# Nanobody recognition of a DUF6841 domain

The site on this DUF6841 domain-containing protein, from unclassified Alphaproteobacteria, posed a mixed chemical problem. Arginines lay among aromatic and aliphatic side chains, while glycines left stretches of backbone exposed. A partner had to cover nonpolar surface without stranding the polar groups beside it.

Target sequence: MLLVLAACETNPSAPSLSPERVVEQFMWGYTEAWNRHDSATIARDFYRTGPSVEEQTASLERGFEGLRAQGYKQSAIHEVKACITGEDTAWAAMKFSRIKADGEPLPPKDRASSYTLKKFADGWRITSLGGAVADQPLACPAA

Starting nanobody (VHH): EVQLVESGGGLVQAGGSLRLSCVASGITIENLTMAWYRQPPGNERDWVATIYRDSTDYADSVKGRFTVSRDNAKNTLYLQMNSLEPEDTATYYCWDDTRLIWGQGTLVTVSS

Backbone model:
């Protein structure tokens, strides 16, 4: 509630976003690029997972082509959790469904993924992707 | 680079069993969400089973007959298929749900 409205005001007393909220906003930006199937933006602005931007772009485009062949249109996000894990490191997870152009979910309906993030000089990036348990609440990794 | 290679398909009589394997290279599957899909002849790919660590989920059509598992030391995903029916005839695919990577597929034919 309060966090969502911070960008709507030019008020010197408006609260700054917590570090977790900054990472959550990064994950929503990633989701917007994902839902446009924008492989190049994802590879350049959201990932730093090892492969070159060109290699990662090509790999993501093949993945999206495969999803579109099954009728995929976009992901619906049901929950986002972000956790600061170190000075320049974070973890995030999402619960989501993949939705076809006809409005029906691609099975399995309930999905979850996890992400390791690092803050670089030019901003946050996802450095590793993994799974998560879709039928349990999202929780920060143990310290 | 990253590859998923399925094996273990073949011809089996109804009521029989098969175990499919999917060997991963270029990634470690231990902390990934992995899945099995199948594509019956002339049809779309259908979800079969998903695994993340100790959490598993199955399509209703295979519950109680199929078991997904993995061996982290061998970086290998398995699908144990029991009580096979002709309707289980399909090409079976291993899938990395996070990176959107398919294997090449292995054909299972269940004869009546």
């Amino acid at each position: 509630m309060l966090l969502v409205l911070a960008a709507c005001e030019t008020n010197p007393s408006a609260p700054s976003l917590s570090p977790e909220r900054v990472v959550e906003q990064f994950m929503w930006g990633y989701t917007e690029a994902w839902n446009r199937h924008d492989s190049a933006t994802i590879a350049r602005d959201f990932y730093r997972t090892g492969p070159s931007v060109e290699e990662q772009t090509a790999s993501l485009e093949r993945g999206f082509e495969g999803l579109r062949a099954q009728g995929y249109k976009q992901s619906a996000i049901h929950e986002v959790k972000a956790c600061i894990t170190g000075e320049d490191t974070a973890w995030a997870a999402m619960k989501f469904s993949r939705i076809k152009a006809d409005g029906e979910p691609l099975p399995p309906k309930d999905r979850a993924s996890s992400y390791t993030l690092k803050k670089f000089a030019d901003g946050w990036r996802i450095t590793s992707l993994g799974g998560a348990v879709a039928d349990q609440p999202l929780a920060c990794p143990a310290a | 680079e990253v590859q998923l290679v399925e094996s273990g398909g073949g011809l089996v009589q109804a009521g029989g069993s098969l175990r499919l394997s999917c060997v991963a290279s270029g990634i470690t599957i231990e902390n990934l969400t992995m899945a099995w899909y199948r594509q019956p002849p002339g049809n779309e790919r259908d979800w079969v089973a998903t695994i993340y660590r100790d959490s598993t989920d199955y399509a209703d059509s295979v519950k109680g007959r199929f078991t997904v598992s993995r061996d982290n030391a061998k970086n290998t995903l398995y699908l144990q298929m029991n009580s096979l029916e002709p309707e289980d005839t399909a090409t079976y695919y291993c899938w990395d749900d996070t990176r959107l990577i398919w294997g090449q597929g292995t054909l299972v034919t269940v004869s009546s």

All structures and effects described here were computed by a predictive model, and real binding may differ. Residues are numbered sequentially along each chain, not by an antibody scheme.

Initially, the nanobody's CDR1 and CDR2 met the target around G131, its framework touched target P107, P108 and Q70, and its CDR3 reached both helices and strands. Each candidate added a pair of mutations to the best design so far.

## The contact with target residues 129–133

The candidate carrying L32Y and Y52Q was predicted to bind much more weakly. In CDR2, Y52 had lain against target G131, A132 and V133 and hydrogen-bonded to the G131 backbone, whereas glutamine only grazed the surface. In CDR1, Y32 gained a hydrogen bond to the backbone of target L129, but the nanobody shifted and lost contacts elsewhere. That new bond apparently could not offset the losses.

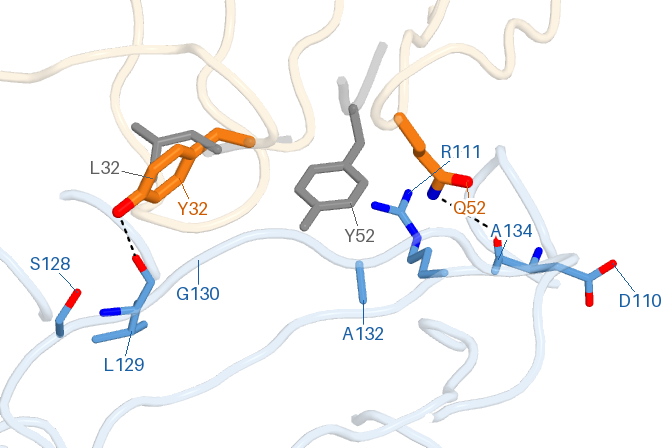
Y52Q and L32Y near target R111, L129, G130 and A132, with old side chains gray, new ones orange and target residues blue. The close-ups each come from a single predicted structure, whose polar contacts are dashed; a bond that most other predictions lack is treated as absent in the text.

With T98F and R99V in CDR3, the modelled interface deteriorated sharply. Binder T98 had rested on target L129, which binder R99 only brushed. The variant could not be placed reliably, so crowding by the phenyl ring remained only a possible explanation.

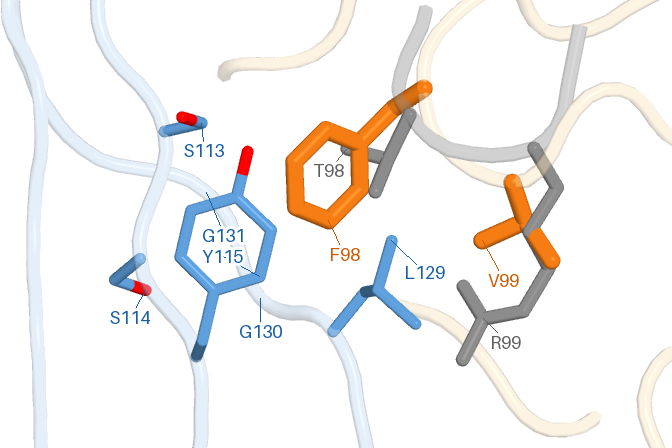
T98F and R99V near target S113, Y115, L129 and G130.

T33N with Y52L was predicted to be strongly deleterious. Binder position 33 stayed at the margin, but L52 lost the tyrosine's hydrogen bond and most of its packing, and binder S55 left target V133. A branched side chain may cover this stretch of small residues less readily than a flat ring.

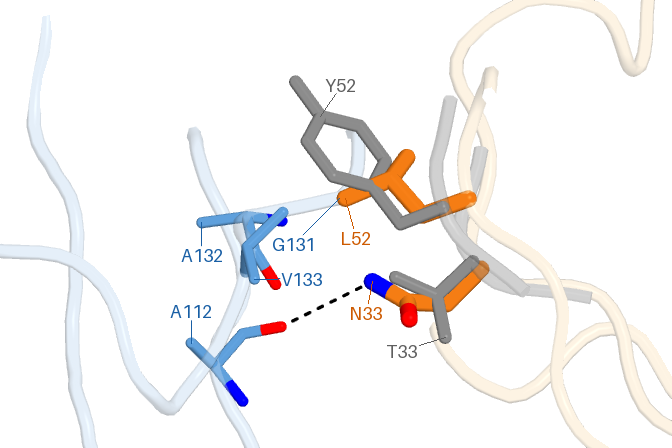
Y52L and T33N beside target A112, G131, A132 and V133.

The pair T50D and S55V was predicted to be neutral and was not retained. Binder position 50 still scarcely reached target P108, and valine met target V133 as serine had. The hydrogen bond from binder Y37 to the backbone of target P107 disappeared, suggesting that it was dispensable.

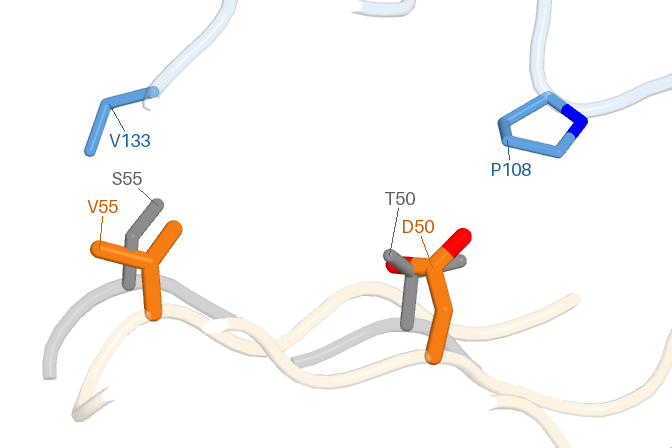
S55V and T50D with target V133 and P108.

## The arginine pair and the surfaces around it

After D57I and D97W, the modelled interaction became far weaker, with no dependable bound arrangement. Binder D57 had been peripheral, but D97 in CDR3 had formed salt bridges with target R98 and R111 and a backbone hydrogen bond to that R98. Tryptophan cannot balance their positive charge, which offered a likely explanation.

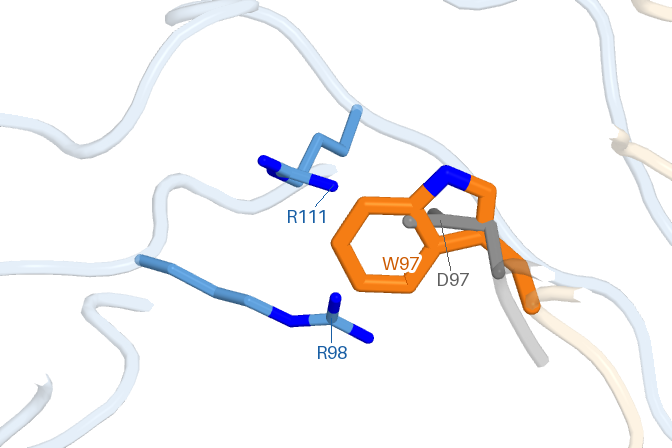
D97W laid onto the earlier design's pose, beside target R98 and R111.

A candidate combining L32V and Y52W was predicted to bind worse. Binder V32 remained in slight contact, while W52 still covered target G131 through V133 but lacked the tyrosine's hydrogen bond. The binder's Y37 bond was also lost. An aromatic ring at position 52 was thus not sufficient in this pairing.

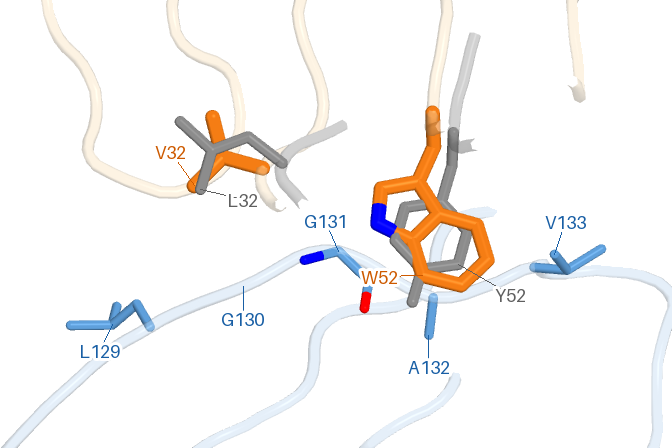
Y52W and L32V along target L129 through V133.

## CDR3 at the helices, CDR1 and CDR2 alongside

T98S with L100F made the modelled interaction much weaker, and no trustworthy complex emerged. Binder L100 had nestled against target W34, G63 and L67, and binder T98 against target L129. A rigid ring may have suited that helical surface poorly, while serine removed a methyl group available for packing.

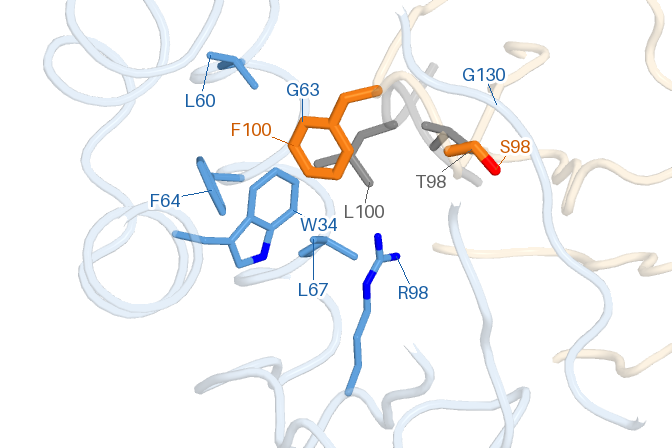
L100F and T98S near target W34, G63, F64, L67 and G130.

Y52F with L100I was predicted to bind better, and this candidate became the best design so far. Binder F52 preserved the packing on target G131 through V133, so the tyrosine's hydroxyl appeared unnecessary. Binder I100 kept target W34, G63 and L67 and added F64. Branching closer to the backbone may have improved the fit, although neither mutation was tested alone.

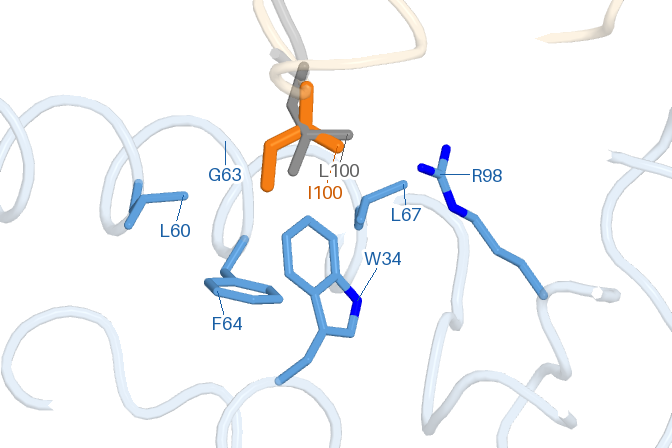
L100I among target W34, L60, G63, F64 and L67.

On this new background, T33E and F52N were predicted to be highly deleterious, leaving the nanobody's placement uncertain. Asparagine removed the ring that had covered target G131 through V133. Glutamate introduced a charge at a position that had faced uncharged target A112, G131 and A132. Either could have been costly.

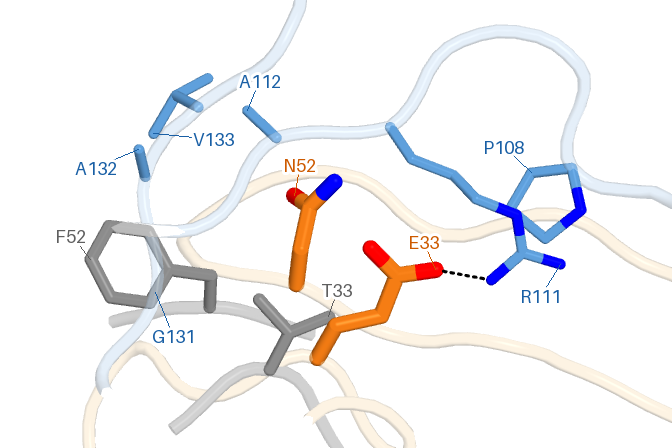
T33E and F52N near target R111, A112, G131, A132 and V133.

Predicted binding was far worse with L32D and D97W, for which no reliable binding geometry was found. The carboxylate that had paired with target R98 and R111 was again absent. An aspartate at binder position 32, which had only skimmed target L129 through G131, was apparently no substitute.

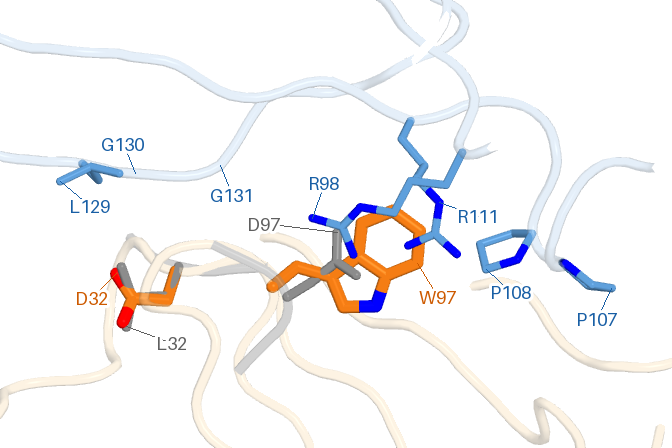
D97W and L32D laid onto the earlier design's pose, near target R98, R111 and L129 through G131.

When T98L was combined with I100F, the modelled interface deteriorated. Binder L98 added target S113 to the threonine's contacts with L129 and G130. However, binder F100 lost target F64, binder W102 left target Q70, and the binder's Y37 hydrogen bond broke. Poorer fit at the helices may have outweighed any gain on the strands.

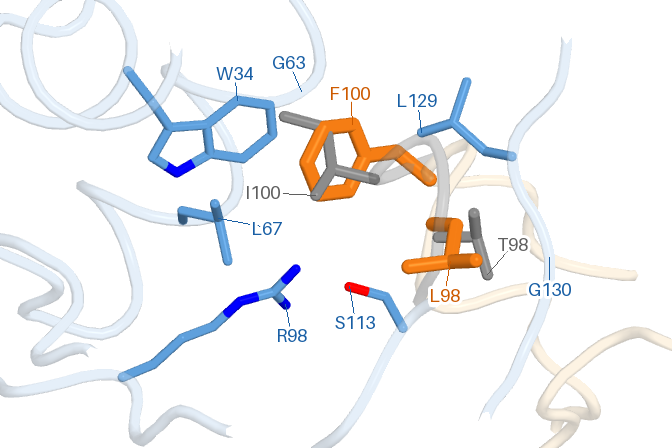
I100F and T98L near target W34, G63, L67, S113 and L129.

## CDR1 at the rim

The L32Y and D57Y candidate was predicted to bind more weakly. Binder Y32 made only glancing contact with target L129 through G131, as leucine had, and position 57 exchanged a faint contact with target P108 for one with D135. These contacts did not explain the decline.

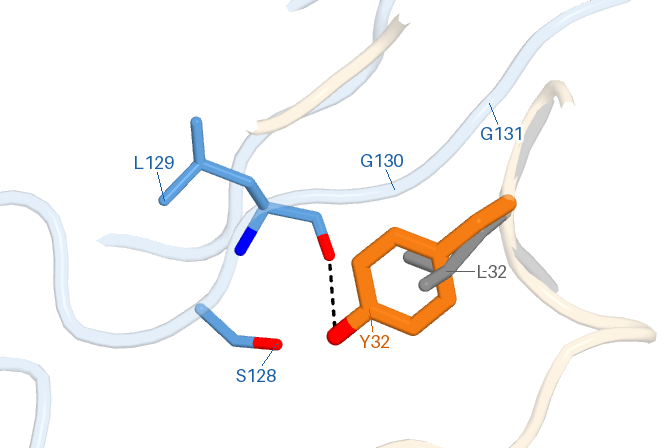
L32Y beside target S128, L129, G130 and G131.

L32V together with R99S was predicted to be deleterious. Binder V32 settled against target G130 and binder S99 remained marginal, but the nanobody moved. It gained contacts with target T49, R62 and G63, while losing the backbone hydrogen bond between binder N31 and target G131 and its framework contacts with target P107. The rearrangement suggested that lightly engaged residues could still help position the loops.

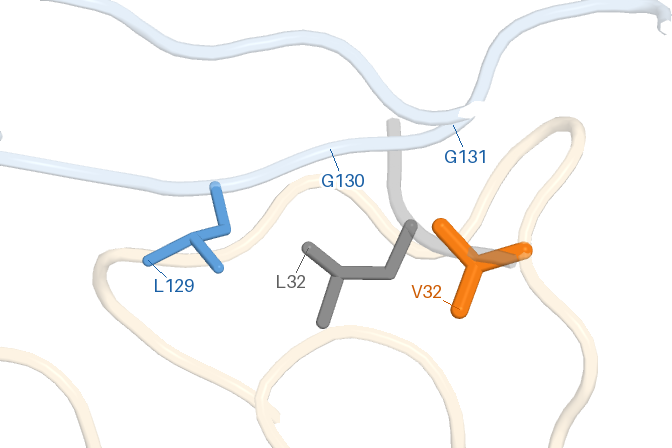
L32V beside target L129, G130 and G131.

## CDR2 and CDR3 across the strands

With F52L and T98I, the modelled interaction grew weaker. Binder L52 retained the ring's partners, and I98 added target G131 to L129 and G130, so lost contacts were not an evident cause. Shape may have mattered, since neither side chain need fit well merely because it touches.

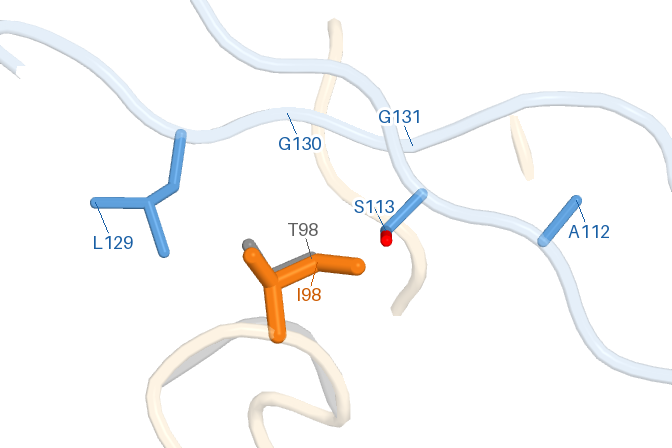
T98I near target A112, S113 and L129 through G131.

S55L with T98L was predicted to bind much more tightly, and both mutations were carried forward. Binder L55 stayed on target V133, while L98 exchanged target L129 for F96 and S113 and kept G130. In the framework, Y37 gave up its hydrogen bond and replaced W102 against target Q70, E44 formed a salt bridge with target K100, and R45 made a backbone-to-backbone hydrogen bond with target A69. Greater nonpolar burial and these framework contacts plausibly both contributed. Because T98L had fared worse alongside I100F, the accompanying mutation clearly mattered.

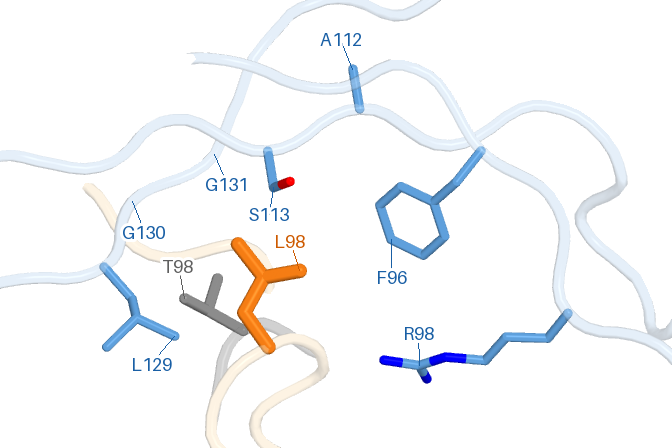
T98L among target F96, S113, L129 and G130.

Against this new best design so far, L98V and I100L caused the modelled interface to deteriorate greatly. The shorter binder V98 lost target F96 and S113 and fell back on L129 and G130, while binder L100 lacked the isoleucine's contacts with target L60 and F64. The new framework contacts vanished too, suggesting that they depended on how CDR3 was seated.

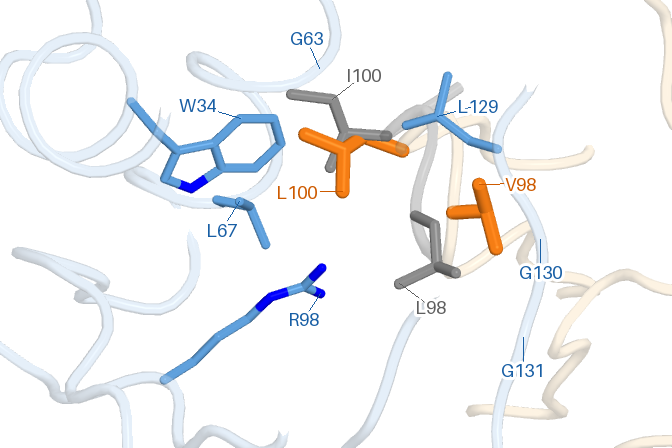
I100L and L98V near target W34, G63, L67, L129 and G130.

F52L paired with D97Y was predicted to bind far worse and yielded no credible bound structure. It removed both the ring over target G131 through V133 and the charge facing target R98 and R111. Tyrosine can form hydrogen bonds but, like tryptophan, cannot replace a salt bridge.

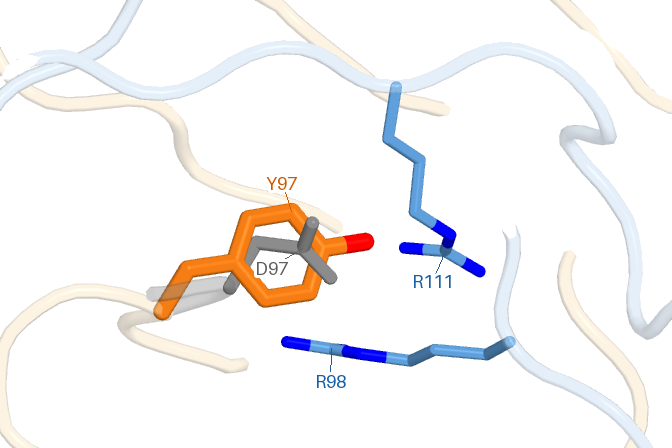
D97Y laid onto the earlier design's pose, beside target R98 and R111.

## The whole interface

The best design overall carried Y52F, S55L, T98L and L100I. Its interface was modelled with confidence, and it was predicted to bind far better than the starting nanobody.

Final sequence: EVQLVESGGGLVQAGGSLRLSCVASGITIENLTMAWYRQPPGNERDWVATIFRDLTDYADSVKGRFTVSRDNAKNTLYLQMNSLEPEDTATYYCWDDLRIIWGQGTLVTVSS

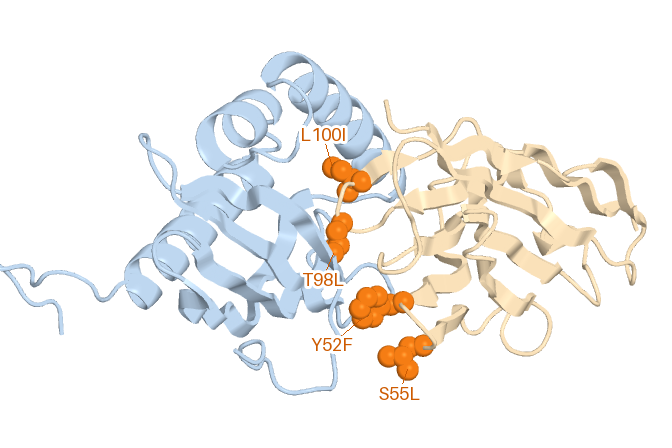
The final complex, with the target pale blue, the nanobody pale orange and the side chains that differ from the start as orange spheres.

Because mutations came in pairs, preferences at single positions remained inferences. In CDR3, the predictions favored aspartate at 97 against target R98 and R111, leucine at 98 reaching target F96 and S113, and isoleucine at 100 among target W34, L60, G63, F64 and L67. In CDR2, they favored phenylalanine at 52 over target G131 through V133, with leucine at 55 beside it. The framework completed the interface, with E44 at target K100, W47 on target P107 and P108, and Y37, R45 and W102 along the target helix from R62 to Q70.

The predictions disfavored candidates that traded the charge at binder position 97 for a ring, put phenylalanine at 98 or 100, or placed serine, valine or isoleucine at 98. The same held for an amide, leucine or tryptophan at 52, and for every replacement tried at L32 or T33. Overall, they favored a preserved carboxylate flanked by nonpolar side chains of closely matched shape, rather than added bulk alone.